# Side-chain recognition between a minibinder and RNA polymerase omega

The target was the bacterial DNA-directed RNA polymerase subunit omega.

Target sequence: MARVTVEDCLENVDNRFELVMVASKRARQLATGGEDAKVPLEGDKVTVVALREIAENLINAKNVDQQKRPLHEF

Starting binder sequence: PSPEDRLLQILIEAEDPLRVARLIEAGARRVTREMRANPGESTPAIIDRVIRRLERRYPGSPEARRVVELFRDPELQRDFRATFDRYVAAQ

Backbone model:
């Protein structure tokens, strides 16, 4: 698998700060066990999985806060 | 190495990347709060104050050190200000 690059991610976020924020938030969502990855895990750490999701525009600044557990889990 | 590669290395190679992620989010929330409270203060001054708070709160922490390195990057600081101005102005 080709490595994820910042350039690939920057096509889908506004700048490097936004990339860091979206990736950090997404990695925590994946690690807490309530969120499903949108790409194959491939043995990668959660931060790498998050970066791959951003590079494919499956996760971005607009939708990262919308990744929540279904209401029935309360 | 390019600035982009350093950013990825901080996130990928951290010994505890989830703790790095938590500290990044906490630091960013603090910078945003300080920017709102101090609209005439420069970005480097605000971030330096947040960095020093991280260093005092987590002495000797390798995760905090990586977040401090990230926040000291002048290009990241400029992008932080630009992002703050965009999102706050839109509110």
């Amino acid at each position: 698998m080709a490595r994820v690059t910042v350039e690939d991610c920057l096509e889908n976020v506004d700048n490097r700060f936004e990339l860091v924020m979206v990736a950090s938030k997404r990695a925590r969502q994946l690690a807490t066990g309530g969120e499903d990855a949108k790409v194959p895990l491939e043995g990668d750490k959660v931060t790498v999985v998050a970066l791959r999701e951003i590079a494919e525009n499956l996760i971005n600044a607009k939708n990262v806060d919308q990744q929540k557990r279904p209401l029935h889990e309360f | 190495p390019s600035p982009e590669d350093r950013l990825l290395q901080i996130l990928i190679e951290a010994e505890d990347p989830l703790r790095v992620a938590r500290l990044i989010e906490a630091g960013a929330r603090r910078v945003t709060r300080e920017m709102r409270a101090n609209p005439g203060e420069s970005t480097p001054a605000i971030i330096d104050r947040v960095i020093r708070r991280l260093e005092r709160r987590y002495p000797g922490s390798p995760e905090a050190r990586r977040v401090v390195e990230l926040f000291r990057d002048p290009e990241l600081q400029r992008d932080f200000r630009a992002t703050f101005d965009r999102y706050v102005a839109a509110q």

All structures and binding effects described here were predicted by a model, not measured in experiments.

## 1. L18W + A21Q + I24N

Computed binding fell sharply when L18W + A21Q + I24N was introduced into the starting design, the first incumbent. On binder helix 2, L18 had rested against target A27, A31 and V46, A21 against target S24, and I24 against target V20. The mutant could not be placed reliably, so crowding and lost hydrophobic contact were only possible explanations.

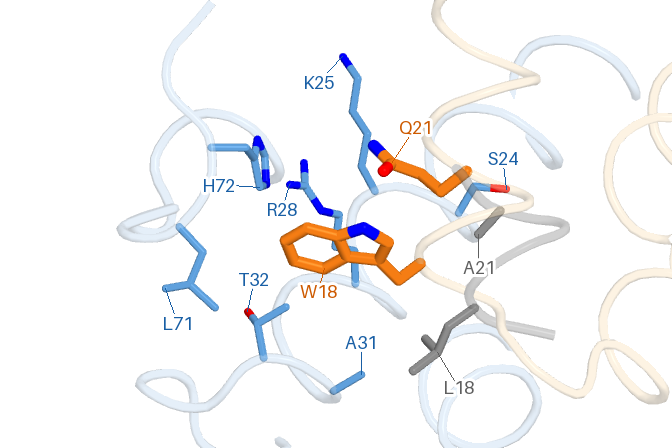
L18W and A21Q near target S24, R28 and A31, with old side chains gray, new ones orange and target residues blue. In every panel, a dashed line is a polar contact in that particular model; the discussion ignores those that don't recur across predictions.

## 2. L11Q + E25F + F80N

L11Q + E25F + F80N was predicted to weaken binding greatly. Polar amides replaced binder L11, whose backbone had hydrogen-bonded to target T47, and F80, which had touched target F17. Binder E25 also gave up the charge that had paired with target R28. No dependable structure emerged to distinguish these effects.

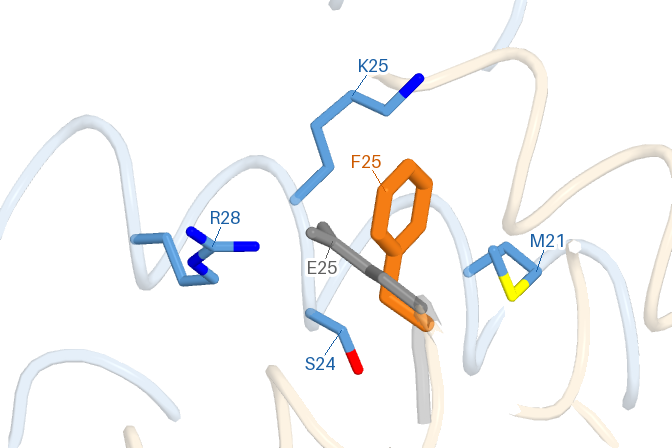
E25F, overlaid on the incumbent's pose, near target M21, S24 and R28.

## 3. E4N + L76F

With E4N + L76F, computed binding rose sharply, and this mutant became the incumbent. Binder L76 had touched target R16 and F17, whereas F76 lay against F17 and V20, a hydrophobic patch that plausibly suited an aromatic ring. Binder N4 lost the glutamate's contact with target V6 and its salt bridge to R16. L76F therefore seemed the likelier contributor, although it was not tested alone.

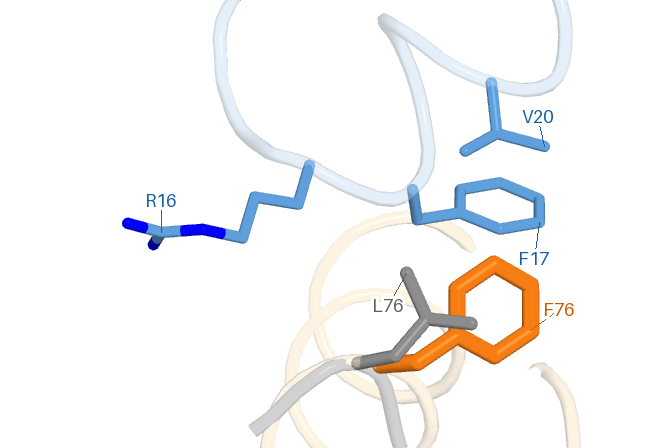
L76F beside target R16, F17 and V20.

## 4. N4L + A21L + E25Y

The N4L + A21L + E25Y mutant was far less likely to bind, by the model. Binder N4 had lacked a steady partner, but A21 had sat against target S24 and R28, and E25 had paired with that arginine. Enlarging both neighbors may have crowded the target helix, though the mutant's placement was uncertain.

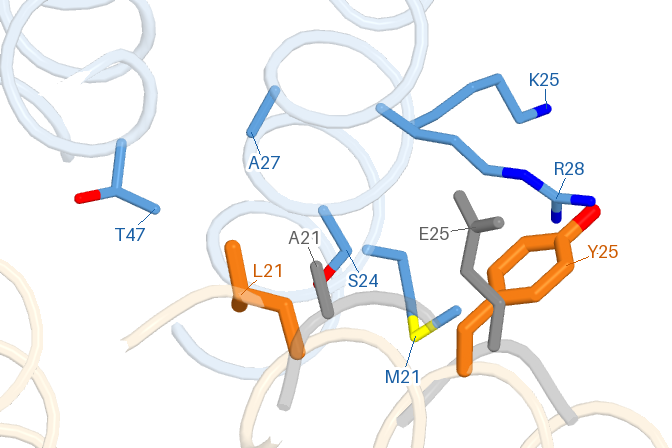
E25Y and A21L near target M21, S24 and R28.

## 5. L8W + F80V

L8W + F80V lowered computed binding. Binder W8 reached beyond target V6 to V4, T5 and L51, while binder I12 lost its backbone hydrogen bond to target K45. Binder V80 still met target F17, with a smaller side chain. The tryptophan may have displaced helix 1, or the valine may have covered F17 less well.

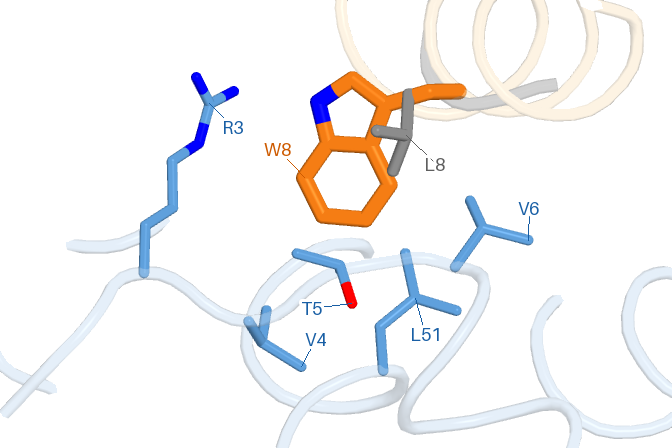
L8W beside target V4, T5, V6 and L51.

## 6. I12Y + L18W + F80I

A large drop in computed binding followed I12Y + L18W + F80I. Binder Y12 hydrogen-bonded to the backbone of target V4 but gave up the isoleucine's links to target K45 and L51. Binder W18 added target T32, as its neighbors A21 and R22 lost touch with target R28, and binder I80 kept target F17. The larger rings may have gained reach at the expense of fit.

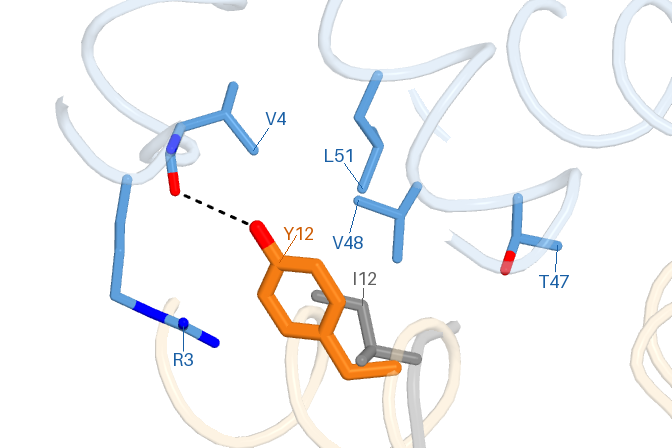
I12Y near target V4, V48 and L51.

## 7. N4E + V20L + Y87L

N4E + V20L + Y87L was predicted to strengthen binding and was carried forward. The restored binder E4 touched target V6 and R16, where its negative charge may have helped. Binder positions 20 and 87 had no steady target partner before or after, so direct contacts could not explain any contribution from them.

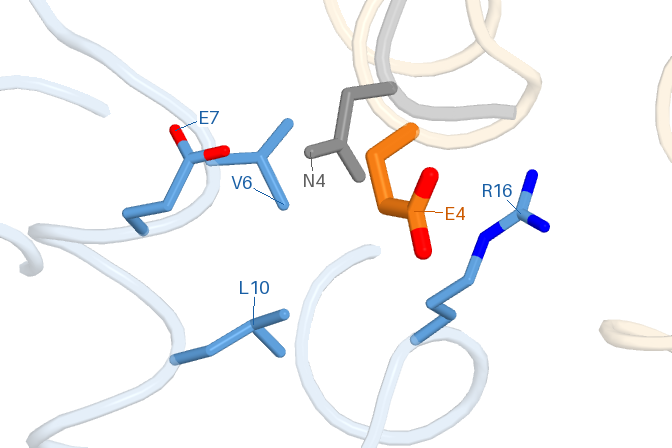
N4E beside target V6 and R16.

## 8. L11A + F80L

Computed binding went down with L11A + F80L. Binder A11 kept the backbone hydrogen bond to target T47 but no longer reached L51, and binder L8 lost target T5 and V6. Binder L80 remained against target F17. Shrinking these side chains probably loosened the hydrophobic fit.

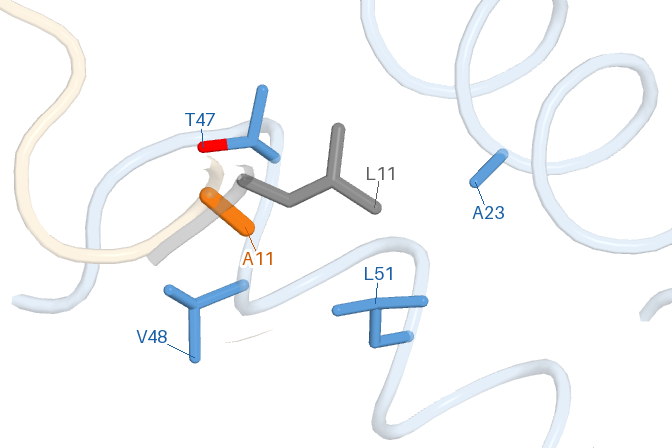
L11A near target T47 and L51.

## 9. L7F + F80R

By the model, L7F + F80R made the design less likely to bind. Binder F7 kept target R16 but lost V20, as did binder F76 lose its contact with that valine. Binder R80 brought a charge beside target F17. Either mutation could have compromised coverage of this nonpolar patch.

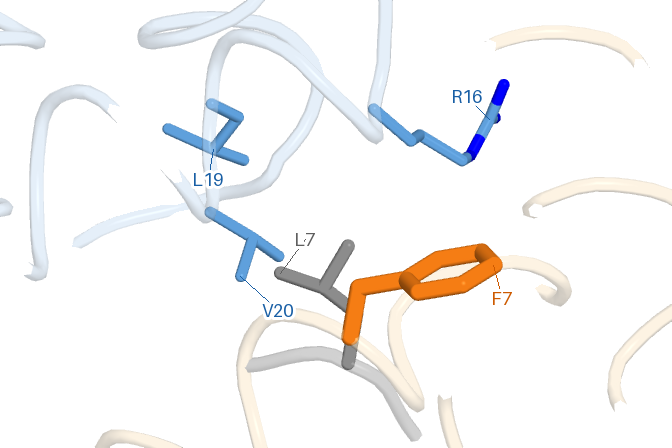
L7F beside target R16, L19 and V20.

## 10. D79Y + T83E

D79Y + T83E sent computed binding steeply down. Binder D79 had hydrogen-bonded to the backbone of target R16, and T83 to target N15. Their replacements stayed in contact with the target but made neither bond, and binder R86 lost its salt bridges to target D14 and E18. This network appeared to depend on short polar side chains.

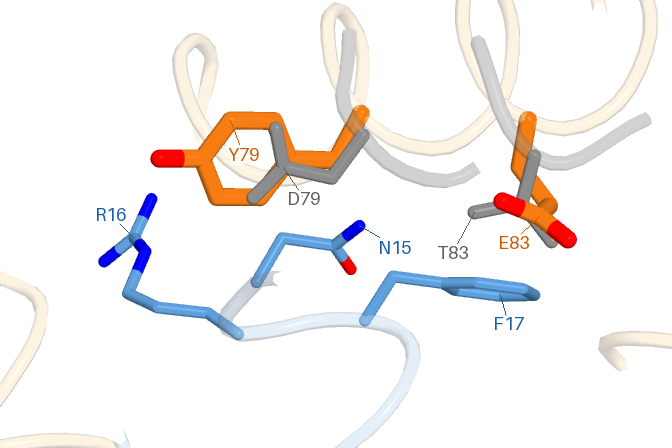
D79Y and T83E beside target N15, R16 and F17.

## 11. P17L + D79N

The model rated P17L + D79N far less likely to bind. Binder P17 had rested against target K45 and T47. At binder position 79, asparagine preserved the size of aspartate but removed a charge suited to a backbone NH group such as that of target R16. Without a reliable bound structure, the cause remained open.

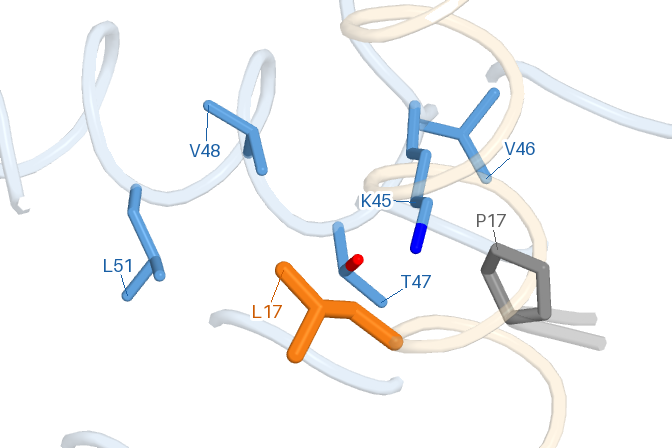
P17L, overlaid on the incumbent's pose, near target K45 and T47.

## 12. P17Q + R36L

P17Q + R36L was predicted to weaken binding. Binder Q17 added hydrogen bonds to target V46 and T47, but the backbone bonds from binder L11 to target T47 and from binder A14 to target K45 disappeared. The new bonds may have displaced better ones. Replacing binder R36 removed only a glancing contact with target F74.

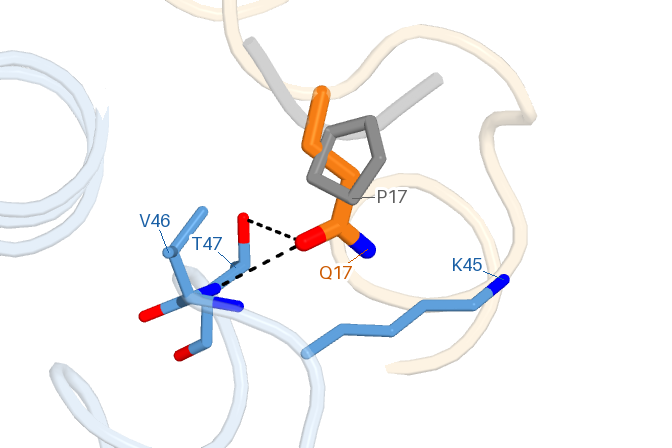
P17Q beside target K45, V46 and T47.

## 13. L11V + D79M

Computed binding dropped greatly with L11V + D79M. Valine shortened the binder side chain that had reached target L51, and methionine lacked the carboxylate that had engaged the backbone of target R16. Both were plausible costs, but the model did not settle on a trustworthy complex.

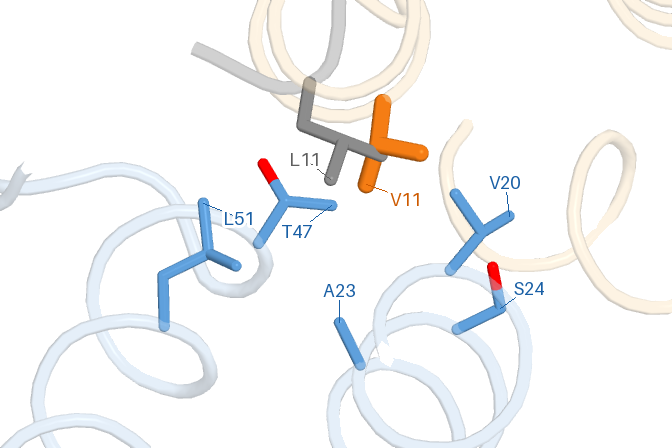
L11V near target T47 and L51.

## 14. E4W + T83E

E4W + T83E left the design much less likely to bind, by the model. Binder W4 spread beyond target V6 and R16 to L10, V13 and N15. However, binder E83 lost the hydrogen bond to target N15, and binder R86 lost its salt bridges to target D14 and E18. The same losses in mutant 10 cast suspicion on the shared T83E.

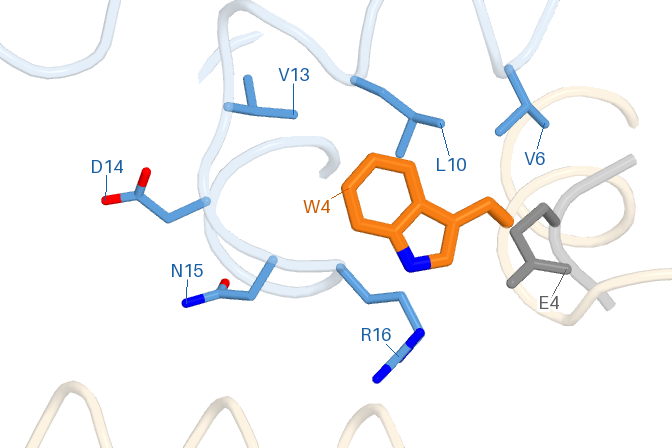
E4W among target V6, L10, V13, N15 and R16.

## 15. P17H + L70V

P17H + L70V was predicted to weaken binding severely. Binder H17 hydrogen-bonded to target T47, while binder L11 and A14 lost their backbone bonds, as they had with Q17. This again suggested that a longer polar residue disturbed the local fit. Binder V70 still touched target V20, although its smaller size may have added to the cost.

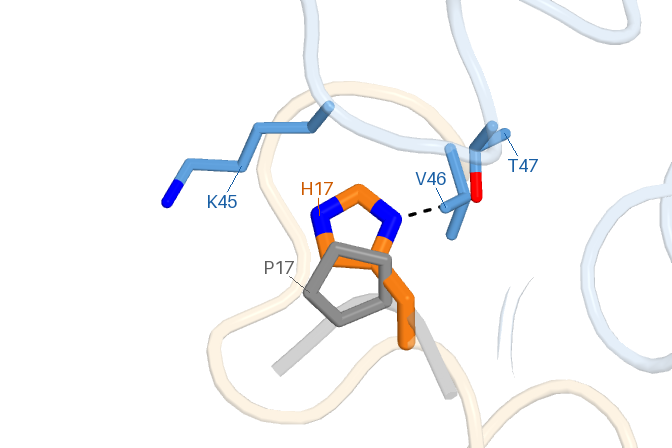
P17H beside target K45, V46 and T47.

## 16. E4R + E25L

Computed binding went up with E4R + E25L, making this mutant the incumbent. Binder L25 traded the salt bridge to target R28 for contact along M21, S24, K25 and R28. Lysine and arginine have long hydrocarbon stems, which together with methionine can accommodate a leucine. That may have outweighed the like charges now found between binder R4 and target R16, and between binder R29 and target R28, though neither mutation was isolated.

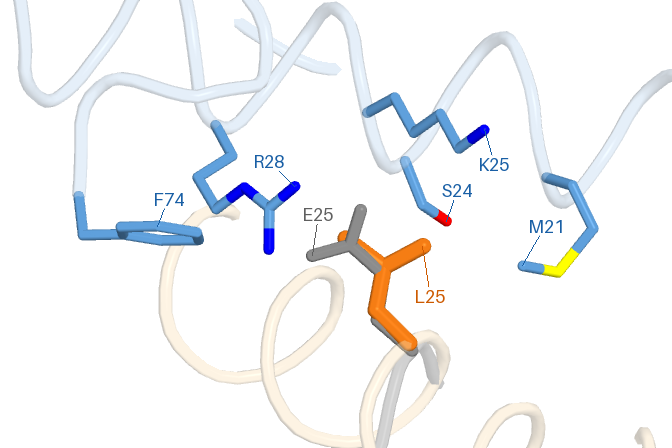
E25L beside target M21, S24, K25 and R28.

## 17. L7M + L11A + L18I

The L7M + L11A + L18I mutant was far less likely to bind, by the model. Binder M7 shifted from target R16 to L19 and V20, while binder I18 kept target A31 but lost R28 and T32. As in mutant 8, binder A11 fell short of target L51 and binder L8 lost target T5 and V6. Both helices appeared to fit less closely.

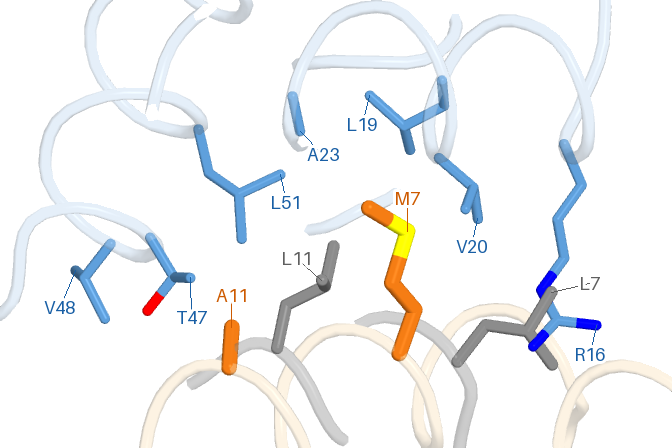
L11A and L7M near target L19, V20, T47 and L51.

## 18. A14W + D79L

A14W + D79L brought a steep fall in computed binding. Binder W14 preserved the loop's backbone bond to target K45, although binder I12 lost its own. Binder L79 still touched target N15 and F17, but its side chain could not hydrogen-bond to R16. Nonpolar contact seemed a poor substitute there, though the tryptophan may have shared the blame.

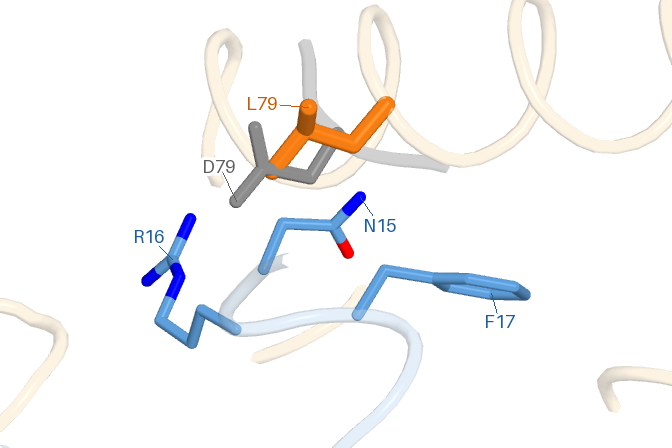
D79L beside target N15, R16 and F17.

## What the predictions favored

Mutant 16 was the best design overall and, by the model, far more likely to bind than the start, from which it differed by E4R + V20L + E25L + L76F + Y87L.

Final binder sequence: PSPRDRLLQILIEAEDPLRLARLILAGARRVTREMRANPGESTPAIIDRVIRRLERRYPGSPEARRVVELFRDPEFQRDFRATFDRLVAAQ

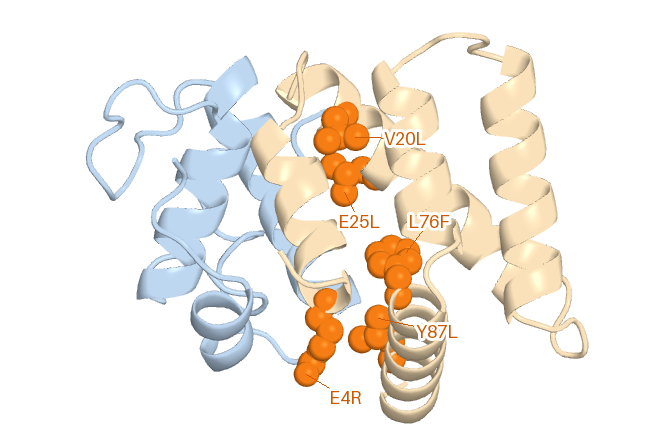
The final complex, with the target pale blue, the binder pale orange and side chains that differ from the start as orange spheres.

Because mutations always came in groups, preferences at single positions remained inferences. The predictions favored a hydrophobic center, with binder F76 and F80 against target F17, and binder I24, L70 and F76 around target V20. Leucines suited binder positions 8 and 11, near target L51, and positions 18 and 25, along the target helix from M21 to T32, with a small alanine between them at 21.

Around this center, the model preferred precise polar contacts: binder D79 with the backbone of target R16, binder T83 with target N15, and binder R86 with target D14 and E18. It also favored a compact binder P17 beside the backbone bonds linking binder L11, I12 and A14 to target K45 and T47. Binder position 4 tolerated either charge.

The predictions argued against shortening binder L11, replacing P17, D79 or F80, putting glutamate at 83, or introducing large rings at 8, 12, 18 or 25. Added contacts seldom raised computed binding when they came at the expense of existing hydrogen bonds.